Redesigning a two-helix minibinder against a WYL domain-containing protein

Target, a WYL domain-containing protein from Gammaproteobacteria (the sequence may be one domain of it): MKDINEVPKNVHDRLEYIEFMLRFRGWVSRSDLTERFELGEAAATRDIRLYREHAEQNLALNQKTKKYEICENKFKPLFAFSIQRALSKLRTSKVAESLGLSEFNGVLNPPRLAYPDVDVLSSVTRAISSSRALKVTYKALVSGKSNKLLYPLAIFDNGIHWYLRAFDPSKKEYRSYVLTRFVSVEIDHDNPVKGEMKLSDHQWNRMVELELVPHPNKRNVRQPDTIAHDFNMEGGKLKLTVRAAVAGYWLRHWNVDCTEDHSLKGFHYQLWLCNHQTLYNVESRSLAPGLSEYQ
Starting binder, a minibinder of 80 residues: SEVDRLIREELRIVRRLRRLLLAADARHQRLVREGTPDAKAQAKEVAKIMAVLKKKIQNSIARLHELYQQQKAERRAAAQ

Here is the predicted structure of the unmutated complex.
Amino acid sequence: MKDINEVPKNVHDRLEYIEFMLRFRGWVSRSDLTERFELGEAAATRDIRLYREHAEQNLALNQKTKKYEICENKFKPLFAFSIQRALSKLRTSKVAESLGLSEFNGVLNPPRLAYPDVDVLSSVTRAISSSRALKVTYKALVSGKSNKLLYPLAIFDNGIHWYLRAFDPSKKEYRSYVLTRFVSVEIDHDNPVKGEMKLSDHQWNRMVELELVPHPNKRNVRQPDTIAHDFNMEGGKLKLTVRAAVAGYWLRHWNVDCTEDHSLKGFHYQLWLCNHQTLYNVESRSLAPGLSEYQ
Amino acid sequence: SEVDRLIREELRIVRRLRRLLLAADARHQRLVREGTPDAKAQAKEVAKIMAVLKKKIQNSIARLHELYQQQKAERRAAAQ
Repeated sequence: MKDINEVPKNVHDRLEYIEFMLRFRGWVSRSDLTERFELGEAAATRDIRLYREHAEQNLALNQKTKKYEICENKFKPLFAFSIQRALSKLRTSKVAESLGLSEFNGVLNPPRLAYPDVDVLSSVTRAISSSRALKVTYKALVSGKSNKLLYPLAIFDNGIHWYLRAFDPSKKEYRSYVLTRFVSVEIDHDNPVKGEMKLSDHQWNRMVELELVPHPNKRNVRQPDTIAHDFNMEGGKLKLTVRAAVAGYWLRHWNVDCTEDHSLKGFHYQLWLCNHQTLYNVESRSLAPGLSEYQ
Repeated sequence: SEVDRLIREELRIVRRLRRLLLAADARHQRLVREGTPDAKAQAKEVAKIMAVLKKKIQNSIARLHELYQQQKAERRAAAQ
């Protein structure tokens, strides 16, 4: 019997899919494999047989339905699944249909409201990969359309928009630019991004420690141990290390009250930043809840 | 060339400022962890120093950009 880790990658992927369907739907059939992987019936039968050879306790054939049903009380997973990977699979409409879930009754997630142009994004990633500057036409929120030379460094996400972190020599600043606002992009092959430009972005290179606790005000959180459970807090605290440049964006995304006196009200403020001094030299802090001048 | 010398000099300045900024950041992080009222007050003052150093570094990076553009123009002219 072959070690499961020694089978070809395409076979390994199909065995993983067998187990995924068993765990998340409760059954698998040959048609699941033939349809998913464009296999013949004989190949699908061989894959299921191979899975059973490694994990015979996990499934049993229902002779009436011809479905291989999960044996819940004996089930021992052959493959490791992270929760992130499982949720990713459950969120696609094609996988949801395979599990007998519909978008009306199944797993729903909000769509992104904004996506950058794929040609813009691909030019930006090539420029970062090759360490080259970008000539862009940028549609700014306040000042409107302008042409910029930017030295791109990294891409990040705040849950709503995708951003380019770049040095703007005309402003003498490292800034975060919204990718949907790039009207046009050209790689400036004559302008390399020098190592000192990357090393000198203090806000990007500085890591800060965030210490999050259940919100102390009873009007926001009645049961702090429930919040501690939700976030798997050790000693009642969730500790994260993040880049200073993104900290304020993510604290806003997470609805973390960052006021020193935990004064923000509302059930959506389930968390409080208890080490608020960590933000003293963080440029993005003005975005964090309770620290914005335009709350 | 003169441009090449100025580039080397500016790189030295940037590296020195970064060392000072990293040292200040290490002190800031220690003061944040300590968390006493005196440590909080000192952290605030160190953060002001860090902001000044950051701005000086950004000005030097902008100057390096100008010098690199000048170097490129001089090399192109010399090749003709």

The structures and the effects on binding described here all come from computer prediction; none has been measured at the bench. The first incumbent is the starting binder, and each candidate is compared with the incumbent of the moment.

The binder meets the target through two helices, called helix 1 and helix 2 here. The target's side of the interface is mixed. One helical stretch supplies Glu196, Met197, Leu199, Ser200, His202 and Gln203, and another supplies Gln277 and Thr278. Strands contribute Tyr151, Phe167, Lys172 and Tyr174, among others, while loops bring Asp190, Asn191, Lys194, Arg206, Tyr280, Asn281 and Glu283. So the site offers some greasy surface, many polar groups, and charges of both signs placed close together. In the starting model, binder helix 1 runs its Leu11, Arg15 and Arg18 along target Glu196, and its Asp25 pairs with target Arg206. Binder helix 2 sets Ile61 against target Phe167 and Met197, with polar residues such as His65 and Gln69 further along.

The first candidate is Q69D, on binder helix 2. In the incumbent, Gln69 hydrogen-bonds to target Asn191, a loop residue at the edge of the site. The mutation is strongly disfavored by the calculation, and the incumbent stays. The model no longer settles on a reliable placement for the binder, so no new contacts can be read for Asp69. A likely reason is that aspartate is shorter than glutamine and negatively charged, making it a poor stand-in for a neutral amide beside Asn191.

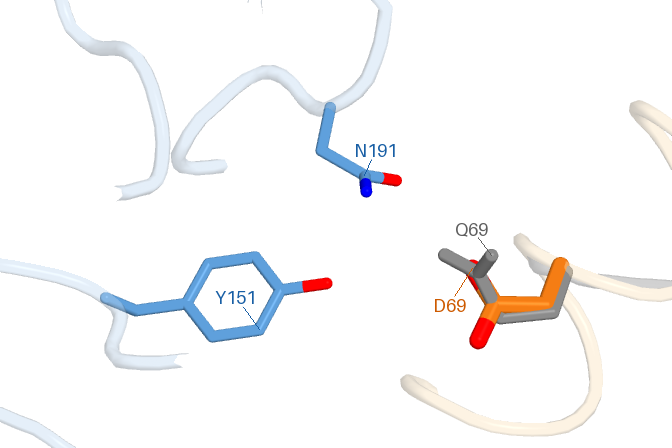
Q69D in close-up, with the old side chain in gray, the new one in orange, and target residues Tyr151 and Asn191 in blue, the variant laid onto the earlier design's pose. Dashes in these pictures mark polar contacts in a single prediction; some don't hold up in repeat predictions, and the text doesn't count them.

The next candidate joins two mutations, L11F/K44H. Leu11, on binder helix 1, rests against target Glu196; Lys44, on binder helix 2, lies against the ring of target Tyr280. The calculation strongly disfavors the pair, and the incumbent is kept. The predicted complex loses its definition, which leaves the contacts of Phe11 and His44 unknown. Because the mutations arrive together, this result cannot say which one does the harm, or whether both do.

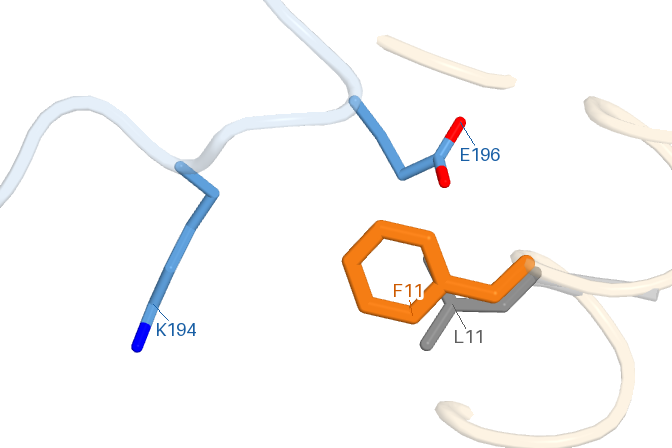
L11F from the L11F/K44H candidate, near target residues Lys194 and Glu196, laid onto the earlier design's pose.

L11W now tests position 11 by itself. The residue being replaced is the same Leu11, a mid-sized greasy side chain lying against target Glu196. This candidate, too, is strongly disfavored, and the incumbent does not change. With no dependable model of the bound state, the contacts of Trp11 stay undefined. The bulk of tryptophan is a plausible cause: a leucine-sized space beside Glu196 may not admit so large a ring system.

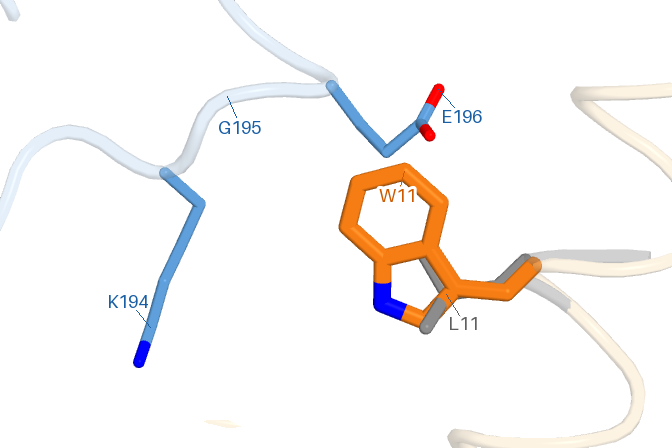
L11W near target residues Lys194, Gly195 and Glu196, laid onto the earlier design's pose.

Attention moves along helix 1 to R18I. Arg18 does two jobs in the incumbent: its positive charge forms a salt bridge with target Glu196, and its long side chain covers target Leu199 and Ser200. Replacing it with isoleucine is strongly disfavored by the calculation, so Arg18 remains. The binder's position on the target becomes uncertain in the model. The probable reason is charge, since isoleucine can offer grease to Leu199 but nothing to pair with Glu196.

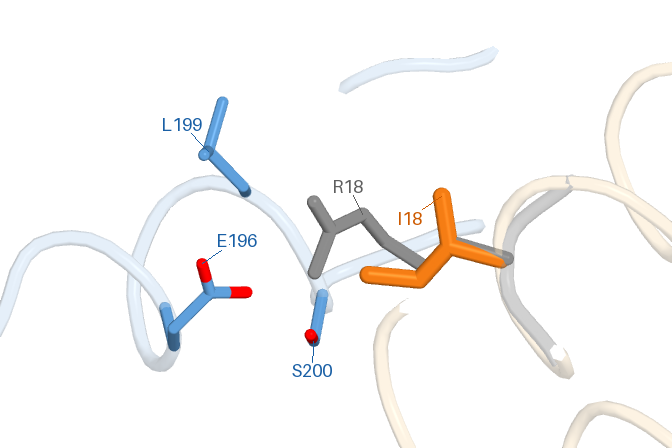
R18I near target residues Glu196, Leu199 and Ser200, laid onto the earlier design's pose.

R18Y puts an aromatic residue with a polar hydroxyl at the same position. What it replaces is again the arginine that pairs with target Glu196 and covers Leu199 and Ser200. The outcome is a large loss in predicted binding, and the incumbent stands. No trustworthy set of contacts emerges for Tyr18. Tyrosine is polar at its tip but normally uncharged, so the missing positive charge could account for this result as well.

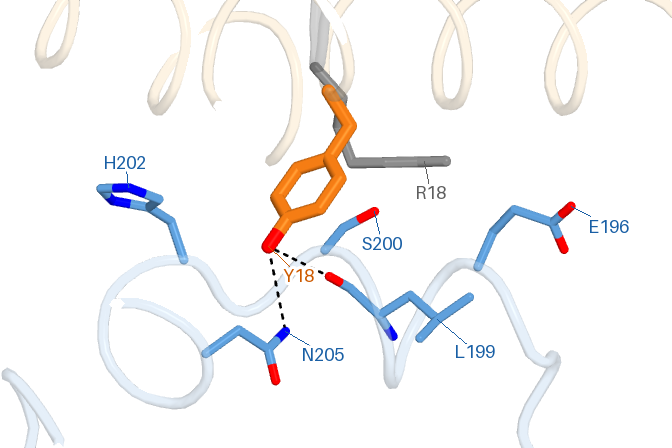
R18Y near target residues Glu196, Leu199, Ser200, His202 and Asn205.

R18W tries the largest aromatic side chain in place of Arg18, with the same salt bridge to target Glu196 and the same contacts with Leu199 and Ser200 at stake. The calculation strongly disfavors it, and the incumbent carries on. The model cannot place this variant with any assurance either. Tryptophan has ample surface for packing, which suggests that surface alone does not make up for the lost charge.

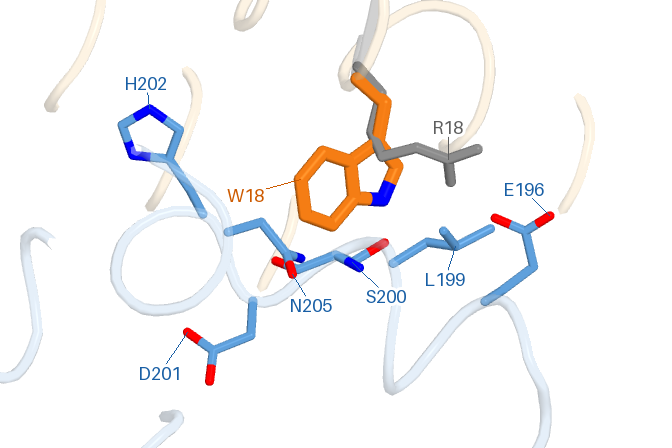
R18W near target residues Glu196, Leu199, Ser200, Asp201, His202 and Asn205, laid onto the earlier design's pose.

R18M offers a long, flexible, uncharged side chain, closer to arginine in shape than the rings are. The arginine it replaces still bridges to target Glu196 and lies over Leu199 and Ser200. Once more the mutation is strongly disfavored, and Arg18 is retained. The bound arrangement is again left unresolved. Four uncharged replacements of quite different shapes have now failed here in the calculation, and the property they all lack is arginine's positive charge opposite Glu196.

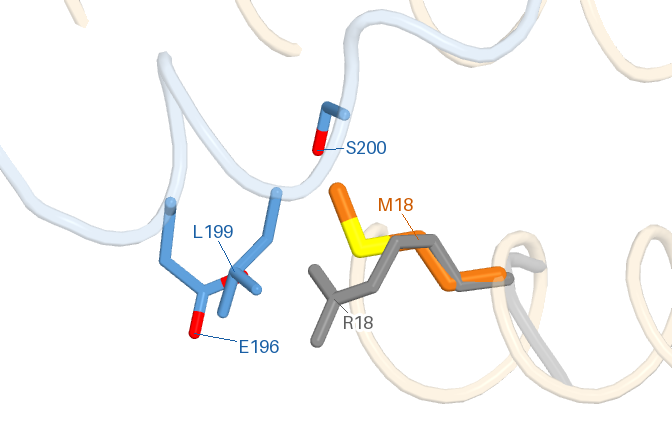
R18M near target residues Glu196, Leu199 and Ser200, laid onto the earlier design's pose.

The next candidate is I61R, on binder helix 2. Ile61 sits at the heart of the contact, touching target Phe167, Glu196, Met197 and Ser200. The calculation strongly disfavors arginine in its place, and the incumbent is unchanged. No firm pose is available to show where Arg61 would go. The likely trouble is a long, charged side chain in a spot where a compact greasy one meets Phe167 and Met197; having Glu196 nearby does not appear to compensate.

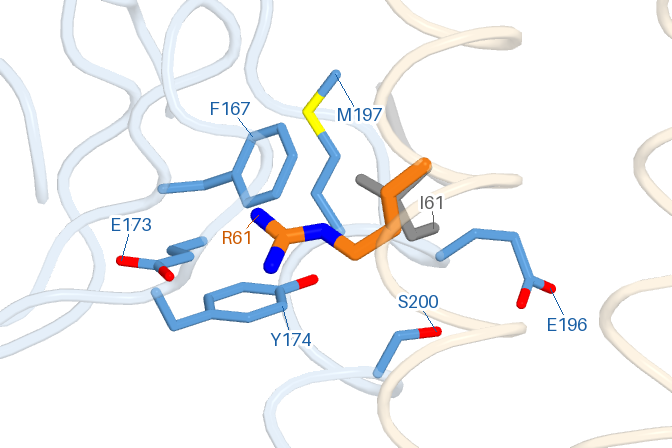
I61R near target residues Phe167, Glu173, Tyr174, Glu196, Met197 and Ser200, laid onto the earlier design's pose.

L11H returns to the first helix, where Leu11 lies against target Glu196. Histidine is smaller than tryptophan and more polar than leucine. This mutation is also strongly disfavored by the calculation, and Leu11 stays. The prediction gives no clear bound state from which to read contacts. Polarity may be the problem here, as histidine gives up leucine's greasy character. Across the position, every replacement tried carries a ring and none is favored, though the phenylalanine was seen only alongside K44H.

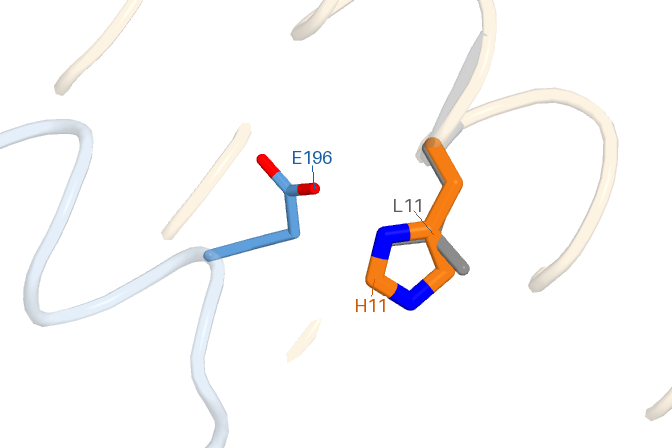
L11H near target residue Glu196, laid onto the earlier design's pose.

H28F/V32L changes two residues on binder helix 1. His28 makes only marginal contact with target Arg206, Gln277 and Tyr280, while Val32 rests on target Gln277 and Thr278. The pair is favored by the calculation, and the design carrying both becomes the incumbent. Phe28 now lies against Tyr280, Leu32 keeps the contacts Val32 had, and the binder's Arg15 gains contact with target Glu196. A fair inference is that added greasy surface helps, with an aromatic ring meeting Tyr280, but the two mutations are not separated and the credit cannot be divided.

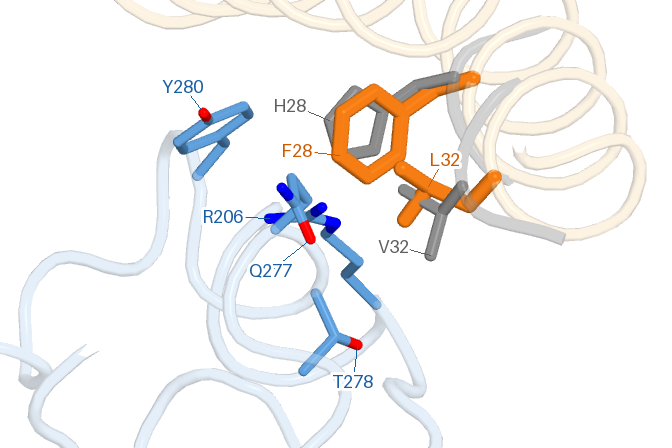
H28F/V32L near target residues Arg206, Gln277, Thr278 and Tyr280.

From this new incumbent comes D25W/F28H. Asp25, on helix 1, forms a salt bridge with target Arg206; Phe28 lies against target Tyr280, and here it reverts to histidine. The calculation strongly disfavors the combination, and the incumbent keeps both Asp25 and Phe28. The model loses a reliable pose, so neither new side chain can be assigned contacts. The loss could come from either mutation or from both.

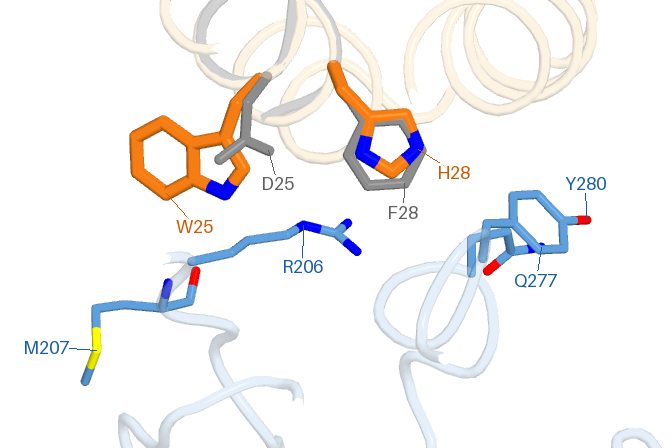
D25W/F28H near target residues Arg206, Met207, Gln277 and Tyr280, laid onto the earlier design's pose.

Y68F is a much smaller change, removing a single hydroxyl from binder helix 2. Tyr68 lies against target Lys194 in the incumbent. Small as it is, the mutation is strongly disfavored, and Tyr68 is kept. The model offers no dependable contacts for Phe68. The known contacts do not explain so large an effect: the hydroxyl is the only thing lost, yet no hydrogen bond to the target is seen for it in the incumbent.

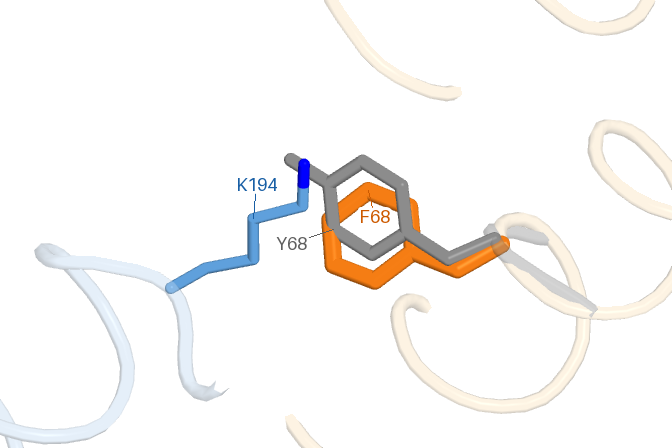
Y68F near target residue Lys194, laid onto the earlier design's pose.

D25W is now taken alone, with Phe28 left in place. As before, Asp25 touches target Arg206 and pairs with its charge. The single mutation is strongly disfavored by the calculation, so the incumbent remains. Again no confident placement results. Tryptophan has no negative charge to offer Arg206, which probably matters. The result also shows that D25W is enough to spoil the earlier pair, leaving the effect of F28H by itself unknown.

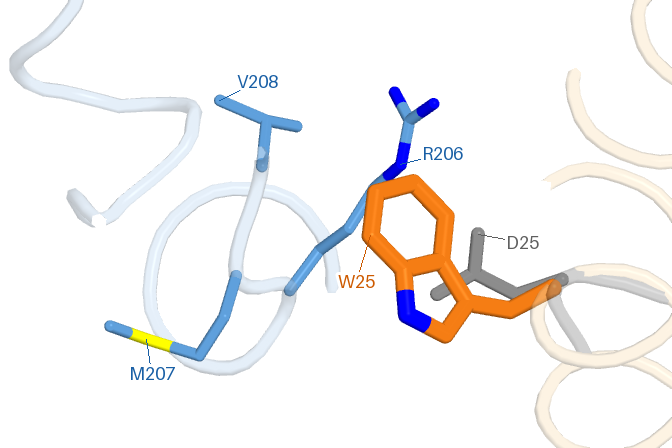
D25W near target residues Arg206, Met207 and Val208, laid onto the earlier design's pose.

L32T returns to one of the two positions changed in the incumbent. Leu32 covers target Gln277 and Thr278. Threonine there is strongly disfavored, and Leu32 stays. This time there are contacts to read: Thr32 still touches Gln277 and gains a hydrogen bond to it through the binder's backbone, and the binder's Arg18 touches Ser200, but the contact with Thr278 is gone. Threonine is smaller and more polar than leucine, so reduced greasy cover is the likely cost, and the added hydrogen bond does not repay it.

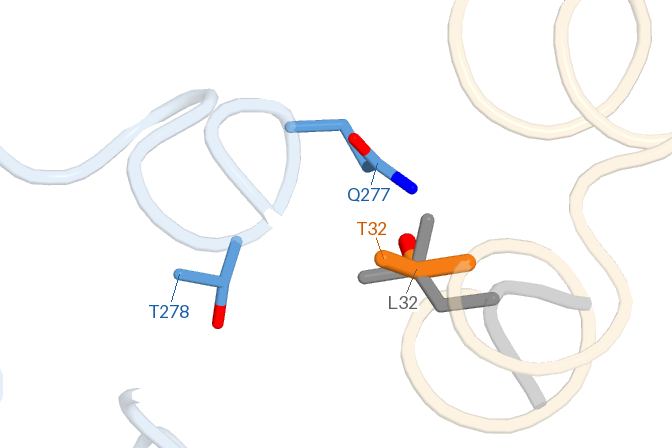
L32T near target residues Gln277 and Thr278.

A51H/A62R changes two alanines on binder helix 2. Ala51 scarcely reaches target Asn281, and Ala62 rests against target Lys172. The pair is disfavored by the calculation, by a plain margin rather than a large one, and the incumbent holds. His51 makes no more of Asn281 than alanine did. Arg62 still touches Lys172 but sets one positive charge near another, and the hydrogen bond from the binder's Lys72 to target Asn191 disappears. Repulsion at Lys172 is a reasonable suspect, though the two mutations are not tested apart.

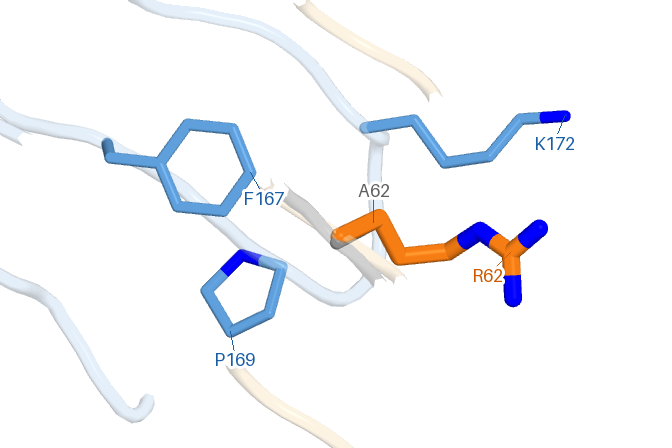
A62R from the A51H/A62R candidate, near target residues Phe167, Pro169 and Lys172.

K54E reverses a charge on binder helix 2. Lys54 touches target His202 and forms a salt bridge with target Glu283. The mutation is favored by the calculation, and the design carrying it becomes the incumbent. Glu54 keeps the contact with His202, adds Gln203, and hydrogen-bonds to both Gln203 and Asn281. The price is a like charge near Glu283 and the loss of the salt bridge. Elsewhere, the binder's Arg18 gains a hydrogen bond to Ser200 and Ala47 touches Tyr280, while Gln58 shifts its hydrogen bond from the backbone of Lys172 to that of Tyr174, and Lys72 loses its bond to Asn191. The new polar contacts may outweigh the lost charge pair, but with so many changes at once the contacts cannot prove it.

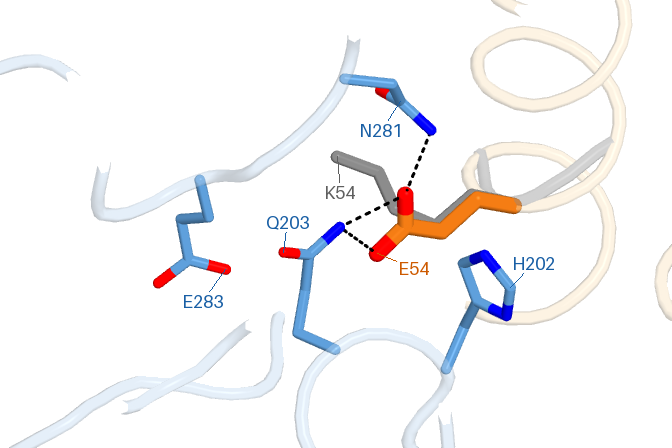
K54E near target residues His202, Gln203, Asn281 and Glu283.

The best design overall is therefore the starting binder with H28F, V32L and K54E, and its predicted binding is far better than the start's: SEVDRLIREELRIVRRLRRLLLAADARFQRLLREGTPDAKAQAKEVAKIMAVLEKKIQNSIARLHELYQQQKAERRAAAQ

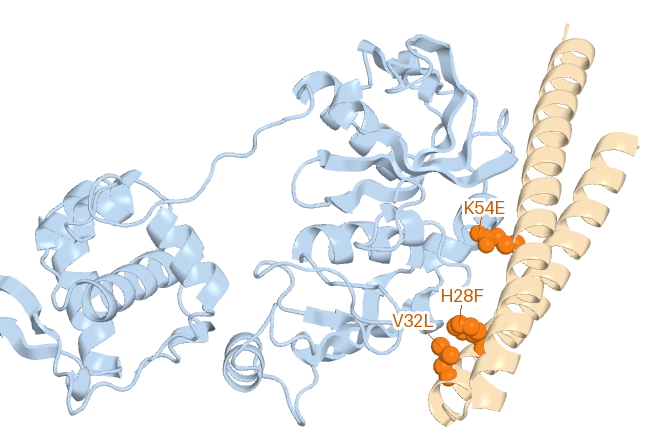
The whole final complex, with the target in pale blue, the binder in pale orange, and the side chains that differ from the start as orange spheres.

Taken together, the predictions favor a binder that matches this target's charges and keeps its greasy contacts compact. Opposite target Glu196, position 18 wants arginine; isoleucine, methionine, tyrosine and tryptophan all fail there. Opposite target Arg206, position 25 favors aspartate over tryptophan. Position 11 favors leucine over tryptophan or histidine, and probably over phenylalanine, while position 61 wants a greasy side chain such as isoleucine, not arginine, against Phe167 and Met197. Along Gln277, Thr278 and Tyr280, leucine at 32 is preferred to threonine, and phenylalanine at 28 looks helpful, though its own share is unproven. Position 69 favors a neutral amide near Asn191, and position 68 favors tyrosine for reasons the contacts leave open. At position 54, glutamate is preferred to lysine even with Glu283 close by, a reminder that simple charge matching does not settle every case. The things to avoid are uncharged replacements for the arginine at 18, a charge placed in the greasy center, and, more tentatively, extra positive charge beside Lys172.